# Shaping a minibinder for carbon monoxide dehydrogenase subunit G

The target is carbon monoxide dehydrogenase subunit G from Bacillus, possibly a single domain of it.

Target sequence: MNGNGSILLESSLENTWDGLFDPDILEKCMMGCKKLTHIDKNTYLAELKIGVPPVSGKYESHIVTEEVEKFKTYRLIIKAEGDSGGVEATSLINLTKETDEKTLLSYSFEAEVNGKASKVGDRILKGVGKLLIQDFFKKFGKELKKAYTI

Starting binder: MSKAKEIVEKAKKKIEENPEKFDEVFEELKEAVKELKGDPEFIKRLENLADYFKKKGSLKEEVMISSLAFEAQ

The two are predicted to dock like this:
Amino acid sequence: MNGNGSILLESSLENTWDGLFDPDILEKCMMGCKKLTHIDKNTYLAELKIGVPPVSGKYESHIVTEEVEKFKTYRLIIKAEGDSGGVEATSLINLTKETDEKTLLSYSFEAEVNGKASKVGDRILKGVGKLLIQDFFKKFGKELKKAYTI
Amino acid sequence: MSKAKEIVEKAKKKIEENPEKFDEVFEELKEAVKELKGDPEFIKRLENLADYFKKKGSLKEEVMISSLAFEAQ
């Protein structure tokens, strides 16, 4: 499955970028995150407990960043496994400065879902994907304001 | 009035009156899936309820109700 979208964040380009690579901010923004470990420069391990049917359960997720152009774009590779199956997703993230205090984040992704979750069909899986992404960026916008005064 | 219609309309009314009760109503609908599995009218009404939440921008509720409609097939 695939998808794309954009989100206008009330934060500067630099603060938005720094937040996307800040493990403390990311841990607070990922739905159900119990622990986020920064394993090395480009790799994170997340332990998640997701409460959204049909994908509820415990998951372990490996998150890798690639092709990083600071303040502009990066690729995100996610491999998660858990109670309802697994997902392998590749995302492209782009930031565009709208104003000194606003950043447009654009994303596109392609994901392969396997196991029990793959049986629920593309409509439901796309809805879950949107839900997880919207929840993340709602929290992310709030955490950016907390971390970077004004 | 069909049982499917009664159950789903009652659920929708409960949520409209008290949105905070969504989780309670969801569990009631989940139990109803066991009884009405395979009922085309029940499935359609669940899909319509999911569309209702979609139109309101209530993505979480839309996803959860859609998953019940799938389970009811």
């Amino acid at each position: 499955m695939n998808g794309n979208g954009s989100i206008l964040l009330e934060s500067s380009l630099e603060n938005t970028w720094d937040g996307l690579f800040d493990p403390d901010i990311l841990e607070k923004c990922m739905m159900g995150c119990k622990k986020l470990t920064h394993i090395d420069k480009n790799t994170y391990l997340a332990e998640l407990k997701i409460g959204v049917p049909p994908v509820s359960g415990k998951y372990e997720s490996h998150i890798v960043t690639e092709e990083v152009e600071k303040f502009k774009t990066y690729r995100l590779i996610i491999k998660a496994e858990g109670d309802s199956g697994g997902v392998e997703a590749t995302s492209l993230i782009n930031l565009t400065k709208e104003t000194d205090e606003k950043t447009l984040l654009s994303y596109s992704f392609e994901a392969e879902v396997n196991g029990k979750a793959s049986k629920v069909g593309d409509r439901i899986l796309k809805g879950v994907g949107k839900l997880l992404i919207q929840d993340f960026f709602k929290k992310f916008g709030k955490e950016l304001k907390k971390a970077y005064t004004i | 009035m069909s049982k499917a219609k009664e159950i789903v309309e009652k659920a929708k009314k409960k949520i409209e009156e008290n949105p905070e009760k969504f989780d309670e109503v969801f569990e009631e609908l989940k139990e109803a899936v066991k009884e009405l599995k395979g009922d085309p009218e029940f499935i359609k009404r669940l899909e319509n309820l999911a569309d209702y939440f979609k139109k309101k921008g209530s993505l979480k509720e839309e996803v959860m109700i859609s998953s019940l409609a799938f389970e009811a097939q």

All structures here are computed, so every effect on binding is a prediction rather than a measurement.

## Helix 4 and its neighbours

How does M64Y/F70Y affect predicted binding?

Result: It improves. Both swaps sit on the binder's helix 4. Met64 touches the target's loop at Pro53, while Tyr64 also reaches Val52. Phe70 lies against the target's Lys119, Val120 and Ile124; Tyr70 gives up Ile124 but hydrogen-bonds to the Lys119 backbone. The binder's Phe26 now meets Pro53 too. Aromatic rings stack well on proline, which may help, though neither swap can be credited alone. Both carry forward.

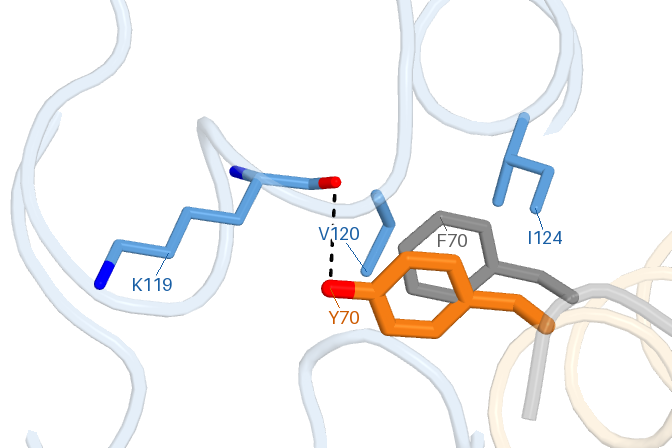
F70Y beside the target's Lys119, Val120 and Ile124, with the old side chain gray, the new one orange and target residues blue. Only one of the repeated predictions is pictured each time, with dashes for its possible hydrogen bonds; a bond that most other predictions lack is treated as absent in the text.

What is the predicted outcome of D51L/V63F?

Result: A large reduction, with no reliable placement on the target. Asp51, on binder helix 3, forms a salt bridge with the target's Arg123 that leucine cannot make. Val63, on helix 4, rests against the target's Pro54 and Gly127, where phenylalanine may be too bulky. Either swap could be responsible.

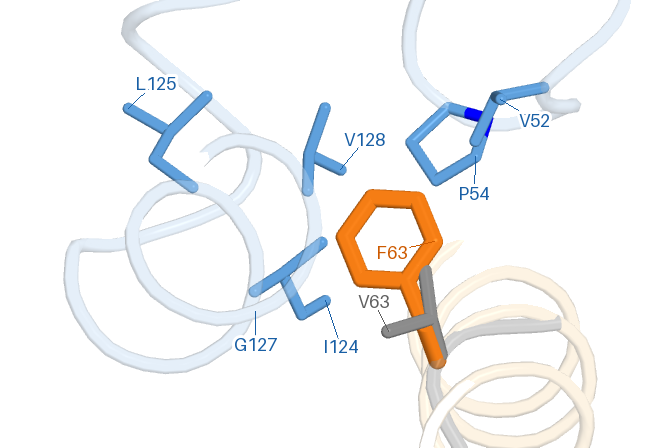
V63F overlaid on the earlier design's pose, near the target's Pro54, Ile124, Gly127 and Val128.

Is V63S/S67W expected to help, hurt or be neutral?

Result: It hurts badly, and the mutant finds no convincing binding position. In the best design so far, both helix 4 residues touch the target's Pro54. Serine at 63 removes a nonpolar contact surface, while tryptophan at 67 demands much more room, and the two effects cannot be separated.

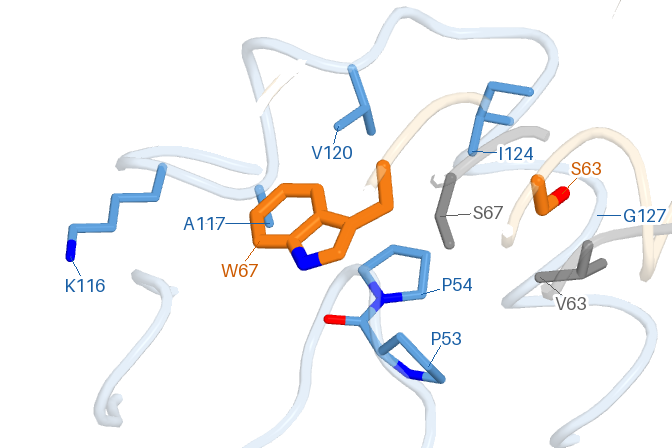
V63S/S67W with the target's Pro53, Pro54, Val120, Ile124 and Gly127.

Would F26R/Y70Q strengthen the binder's modelled grip?

Result: No, it weakens it greatly, leaving the binding position uncertain. Phe26, on helix 2, covers the target's Pro53, and Tyr70 covers Lys119 and Val120. Flexible, polar side chains are probably poor substitutes for these two rings.

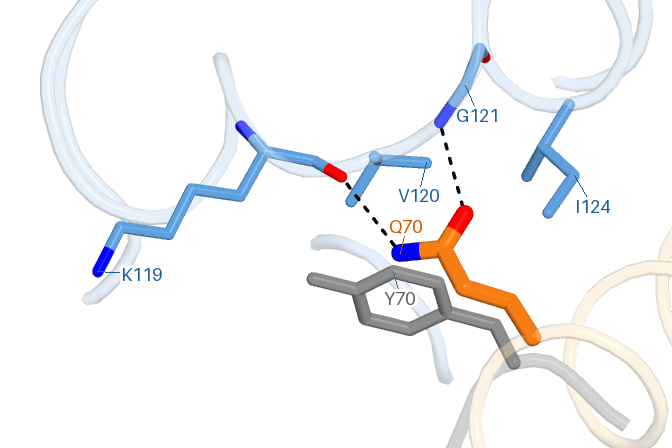
Y70Q near the target's Lys119, Val120, Gly121 and Ile124.

## Along the target's helix

Does S66L give the target a stronger predicted partner than the best design so far?

Result: Yes, a much stronger one. Ser66, on helix 4, touches only the target's Ile124. Leu66 keeps that contact and extends to Arg123. Arginine has a hydrocarbon stalk beneath its charged tip, so leucine probably buries a continuous greasy patch across both residues. This swap is kept.

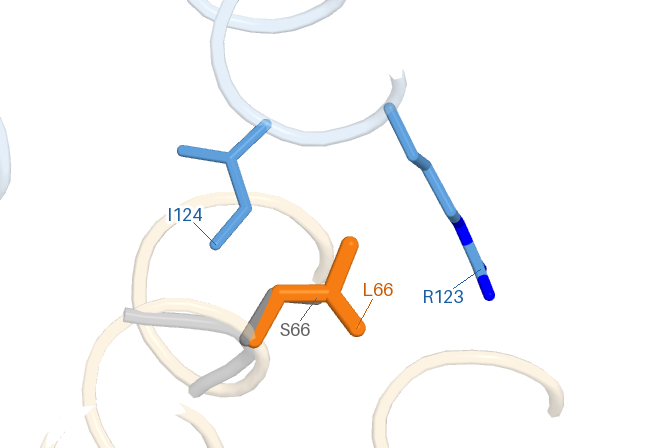
S66L beside the target's Arg123 and Ile124.

With L59F, does predicted binding drop?

Result: Yes, sharply. Leu59, on helix 4, sits against the target's Lys130 and Leu131. Phe59 touches both and adds Gly127, so the contacts alone do not explain the loss. A rigid ring may simply fit this spot less comfortably than leucine.

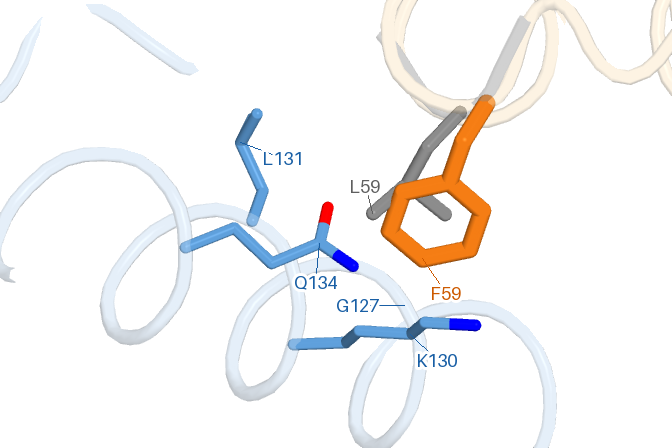
L59F with the target's Gly127, Lys130, Leu131 and Gln134.

What does L66S/Y70E do to computed binding?

Result: Binding suffers heavily. Back as serine, position 66 holds the target's Ile124 but loses Arg123. Glu70 trades tyrosine's contacts with the target's Lys119 and Val120 for Ile124 and a hydrogen bond to the Gly121 backbone. Undoing the valuable leucine could account for much of the drop, so the glutamate's share is unclear.

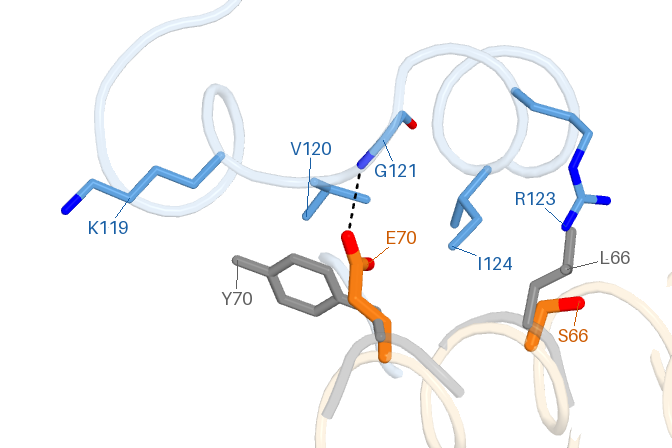
L66S/Y70E with the target's Lys119, Val120, Gly121, Arg123 and Ile124.

## Helices 3 and 4 together

What binding outcome is predicted for D51F/Y64T?

Result: A steep reduction, with no dependable model of the complex. Phenylalanine removes Asp51's salt bridge to the target's Arg123, while threonine replaces the ring lying on its Val52 and Pro53. Losing two separate footholds is a plausible cause.

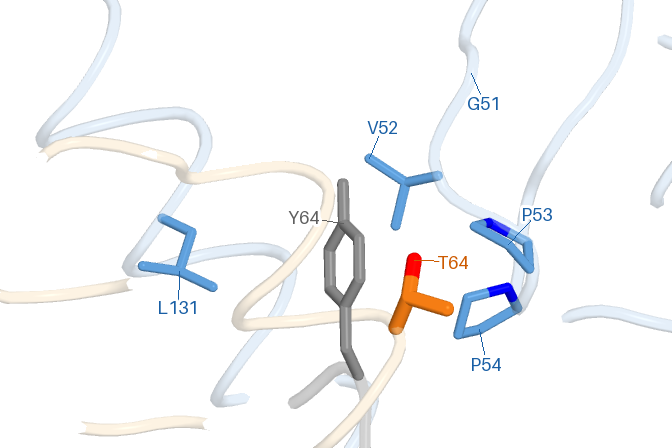
Y64T near the target's Gly51, Val52, Pro53 and Pro54.

By prediction, does A50S/L59S help, hurt or change nothing?

Result: It hurts a great deal. Ala50, on helix 3, only grazes the target's Arg123, and Ser50 makes no consistent contact. Ser59 loses the target's Leu131 and merely brushes Lys130 and Gln134, though Tyr70 picks up Ile124. The lost leucine packing is the likelier cause, but it is not isolated here.

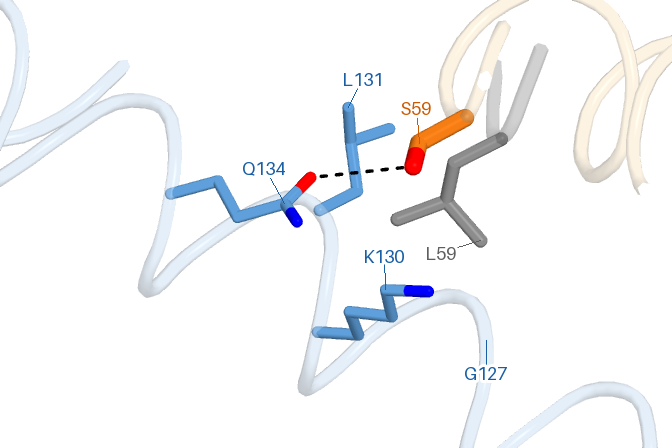
L59S with the target's Gly127, Lys130, Leu131 and Gln134.

Would K54E/E62R tighten the predicted hold on the target?

Result: No, it loosens it drastically, and the binder cannot be placed with confidence. Lys54, on helix 3, sits near the target's like-charged Arg123, so glutamate looks attractive there. But Glu62, on helix 4, forms a salt bridge with that same arginine. Reversing its charge probably replaces attraction with repulsion, which could mask any benefit at 54.

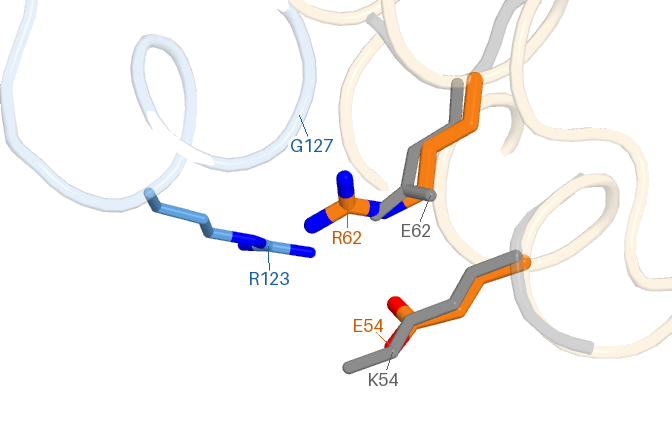
K54E/E62R near the target's Arg123 and Gly127.

## Around the target's proline loop

Is F26W/S67Y expected to make a stronger partner than the best design so far?

Result: Yes, a stronger one. Trp26 keeps phenylalanine's contact with the target's Pro53. Where Ser67 touches only Pro54, Tyr67 spans the target's Pro53, Pro54 and Val120, linking loop and helix. That wider coverage may explain the gain, although the tryptophan could contribute too. Both swaps carry forward. The earlier S67W came paired with V63S, so it never ruled out a ring here.

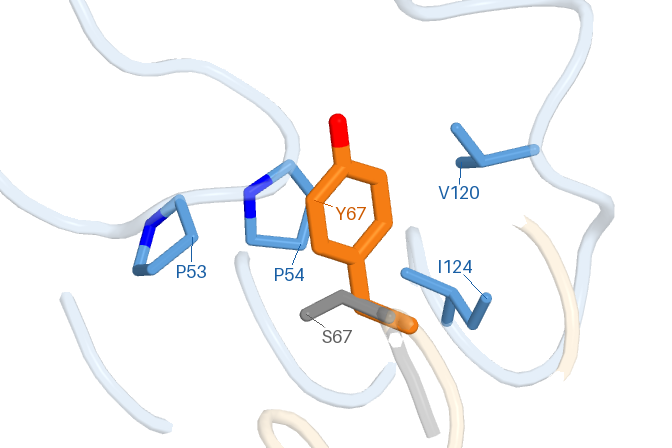
S67Y with the target's Pro53, Pro54, Val120 and Ile124.

Does modelled binding fall with E62D/V63Y?

Result: Yes, a long way. Val63 now touches the target's Gly127 and Leu131. Tyr63 adds Val52, Val128 and a hydrogen bond to the Pro53 backbone, while Tyr64 bonds to the target's Gly51 backbone. But the shorter Asp62 loses the salt bridge to Arg123, Asp51 loses its bridge too, and Leu59 shifts from the target's Lys130 toward Gln134. The binder seems to be pushed out of position, at a cost the new contacts do not repay.

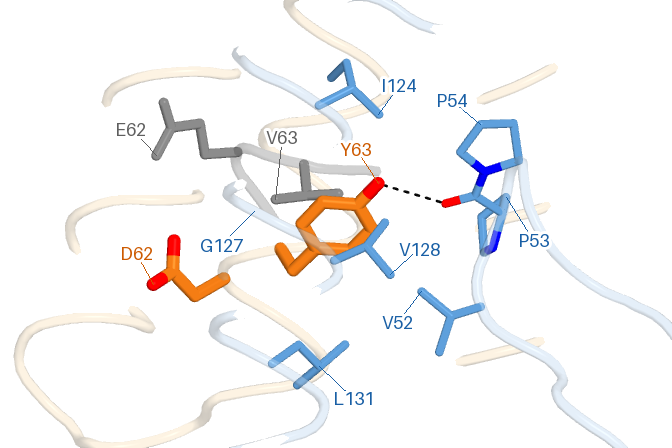
E62D/V63Y with the target's Val52, Pro53, Gly127, Val128 and Leu131.

## Side chains on the binding face

How does predicted binding respond to L66N?

Result: It suffers severely. Asparagine is close to leucine in size but polar, and it keeps the target's Ile124 while losing Arg123. The binder's Glu62 also loses its salt bridge, and the target's Leu131 meets Lys60 instead of Val63. Together with the serine result, this suggests that position 66 needs a hydrophobic side chain.

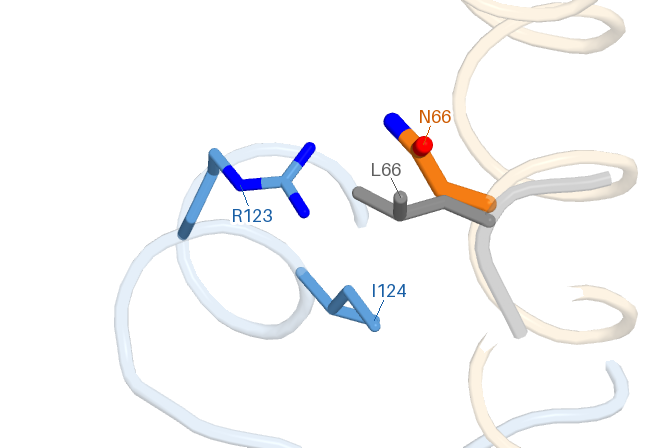
L66N beside the target's Arg123 and Ile124.

What is the computed outcome of W26V/A50D?

Result: A major reduction, with no trustworthy binding position. Valine may be too short to replace Trp26 on the target's Pro53. Aspartate at 50 might in principle attract the target's Arg123, which alanine just grazes, but it also puts a second acid beside Asp51. The cause remains unresolved.

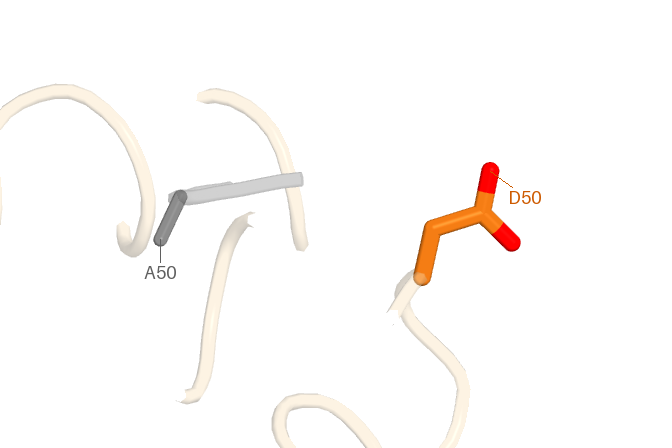
A50D overlaid on the earlier design's pose, with no target residue close enough to be drawn.

Is Y64I predicted to be helpful, harmful or neutral?

Result: Very harmful. Both Tyr64 and Ile64 touch the target's Pro53, so the contacts offer no explanation. A flat ring may cover proline better than a side chain that branches near the backbone, which would also fit the threonine mutant.

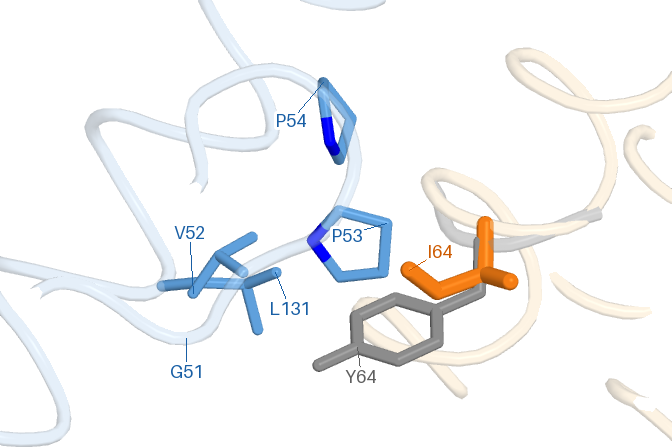
Y64I near the target's Gly51, Val52, Pro53 and Pro54.

Would L59I/E62Q firm up the predicted grip?

Result: No, it weakens it. Ile59 keeps leucine's contacts with the target's Lys130 and Leu131, but neutral Gln62 no longer holds Arg123. Val63 also loses the target's Leu131, while Tyr70 gains Ile124. The missing salt bridge is a likely cause, though isoleucine's shape may matter as well.

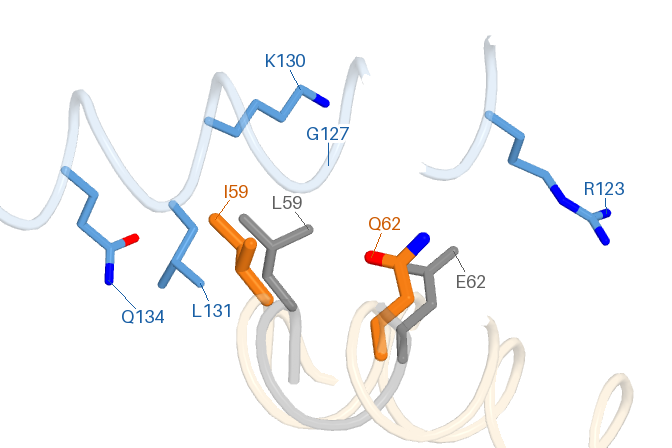
L59I/E62Q with the target's Arg123, Gly127, Lys130, Leu131 and Gln134.

## What the target wants

The best design overall carries F26W/M64Y/S66L/S67Y/F70Y. It is predicted to bind far better than the start, with a confidently modelled interface.

Final binder: MSKAKEIVEKAKKKIEENPEKFDEVWEELKEAVKELKGDPEFIKRLENLADYFKKKGSLKEEVYILYLAYEAQ

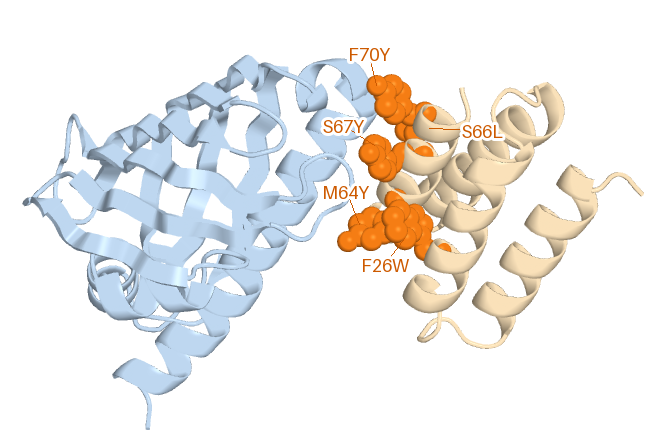
The whole final complex, with the target pale blue, the binder pale orange and side chains that differ from the start as orange spheres.

The predictions favor aromatic rings around the target's Pro53 and Pro54, supplied by the binder's Trp26, Tyr64 and Tyr67, with Tyr70 continuing onto the target's Lys119 and Val120. Of these, only position 64 is tested alone.

Along the target's helix, they favor moderately sized hydrophobic side chains. Leu66, against the target's Arg123 and Ile124, has the clearest support. Leu59 suits the target's Lys130 and Leu131, and compact Val63 suits Gly127 and Leu131. The binder's Asp51 and Glu62 appear worth keeping as acidic partners for Arg123, although that evidence comes from paired swaps.

The models argue against serine or asparagine at 66, isoleucine at 64 and phenylalanine at 59. More tentatively, avoid large rings or serine at 63, and any swap that breaks a salt bridge to the target's Arg123, even when it brings extra contacts elsewhere.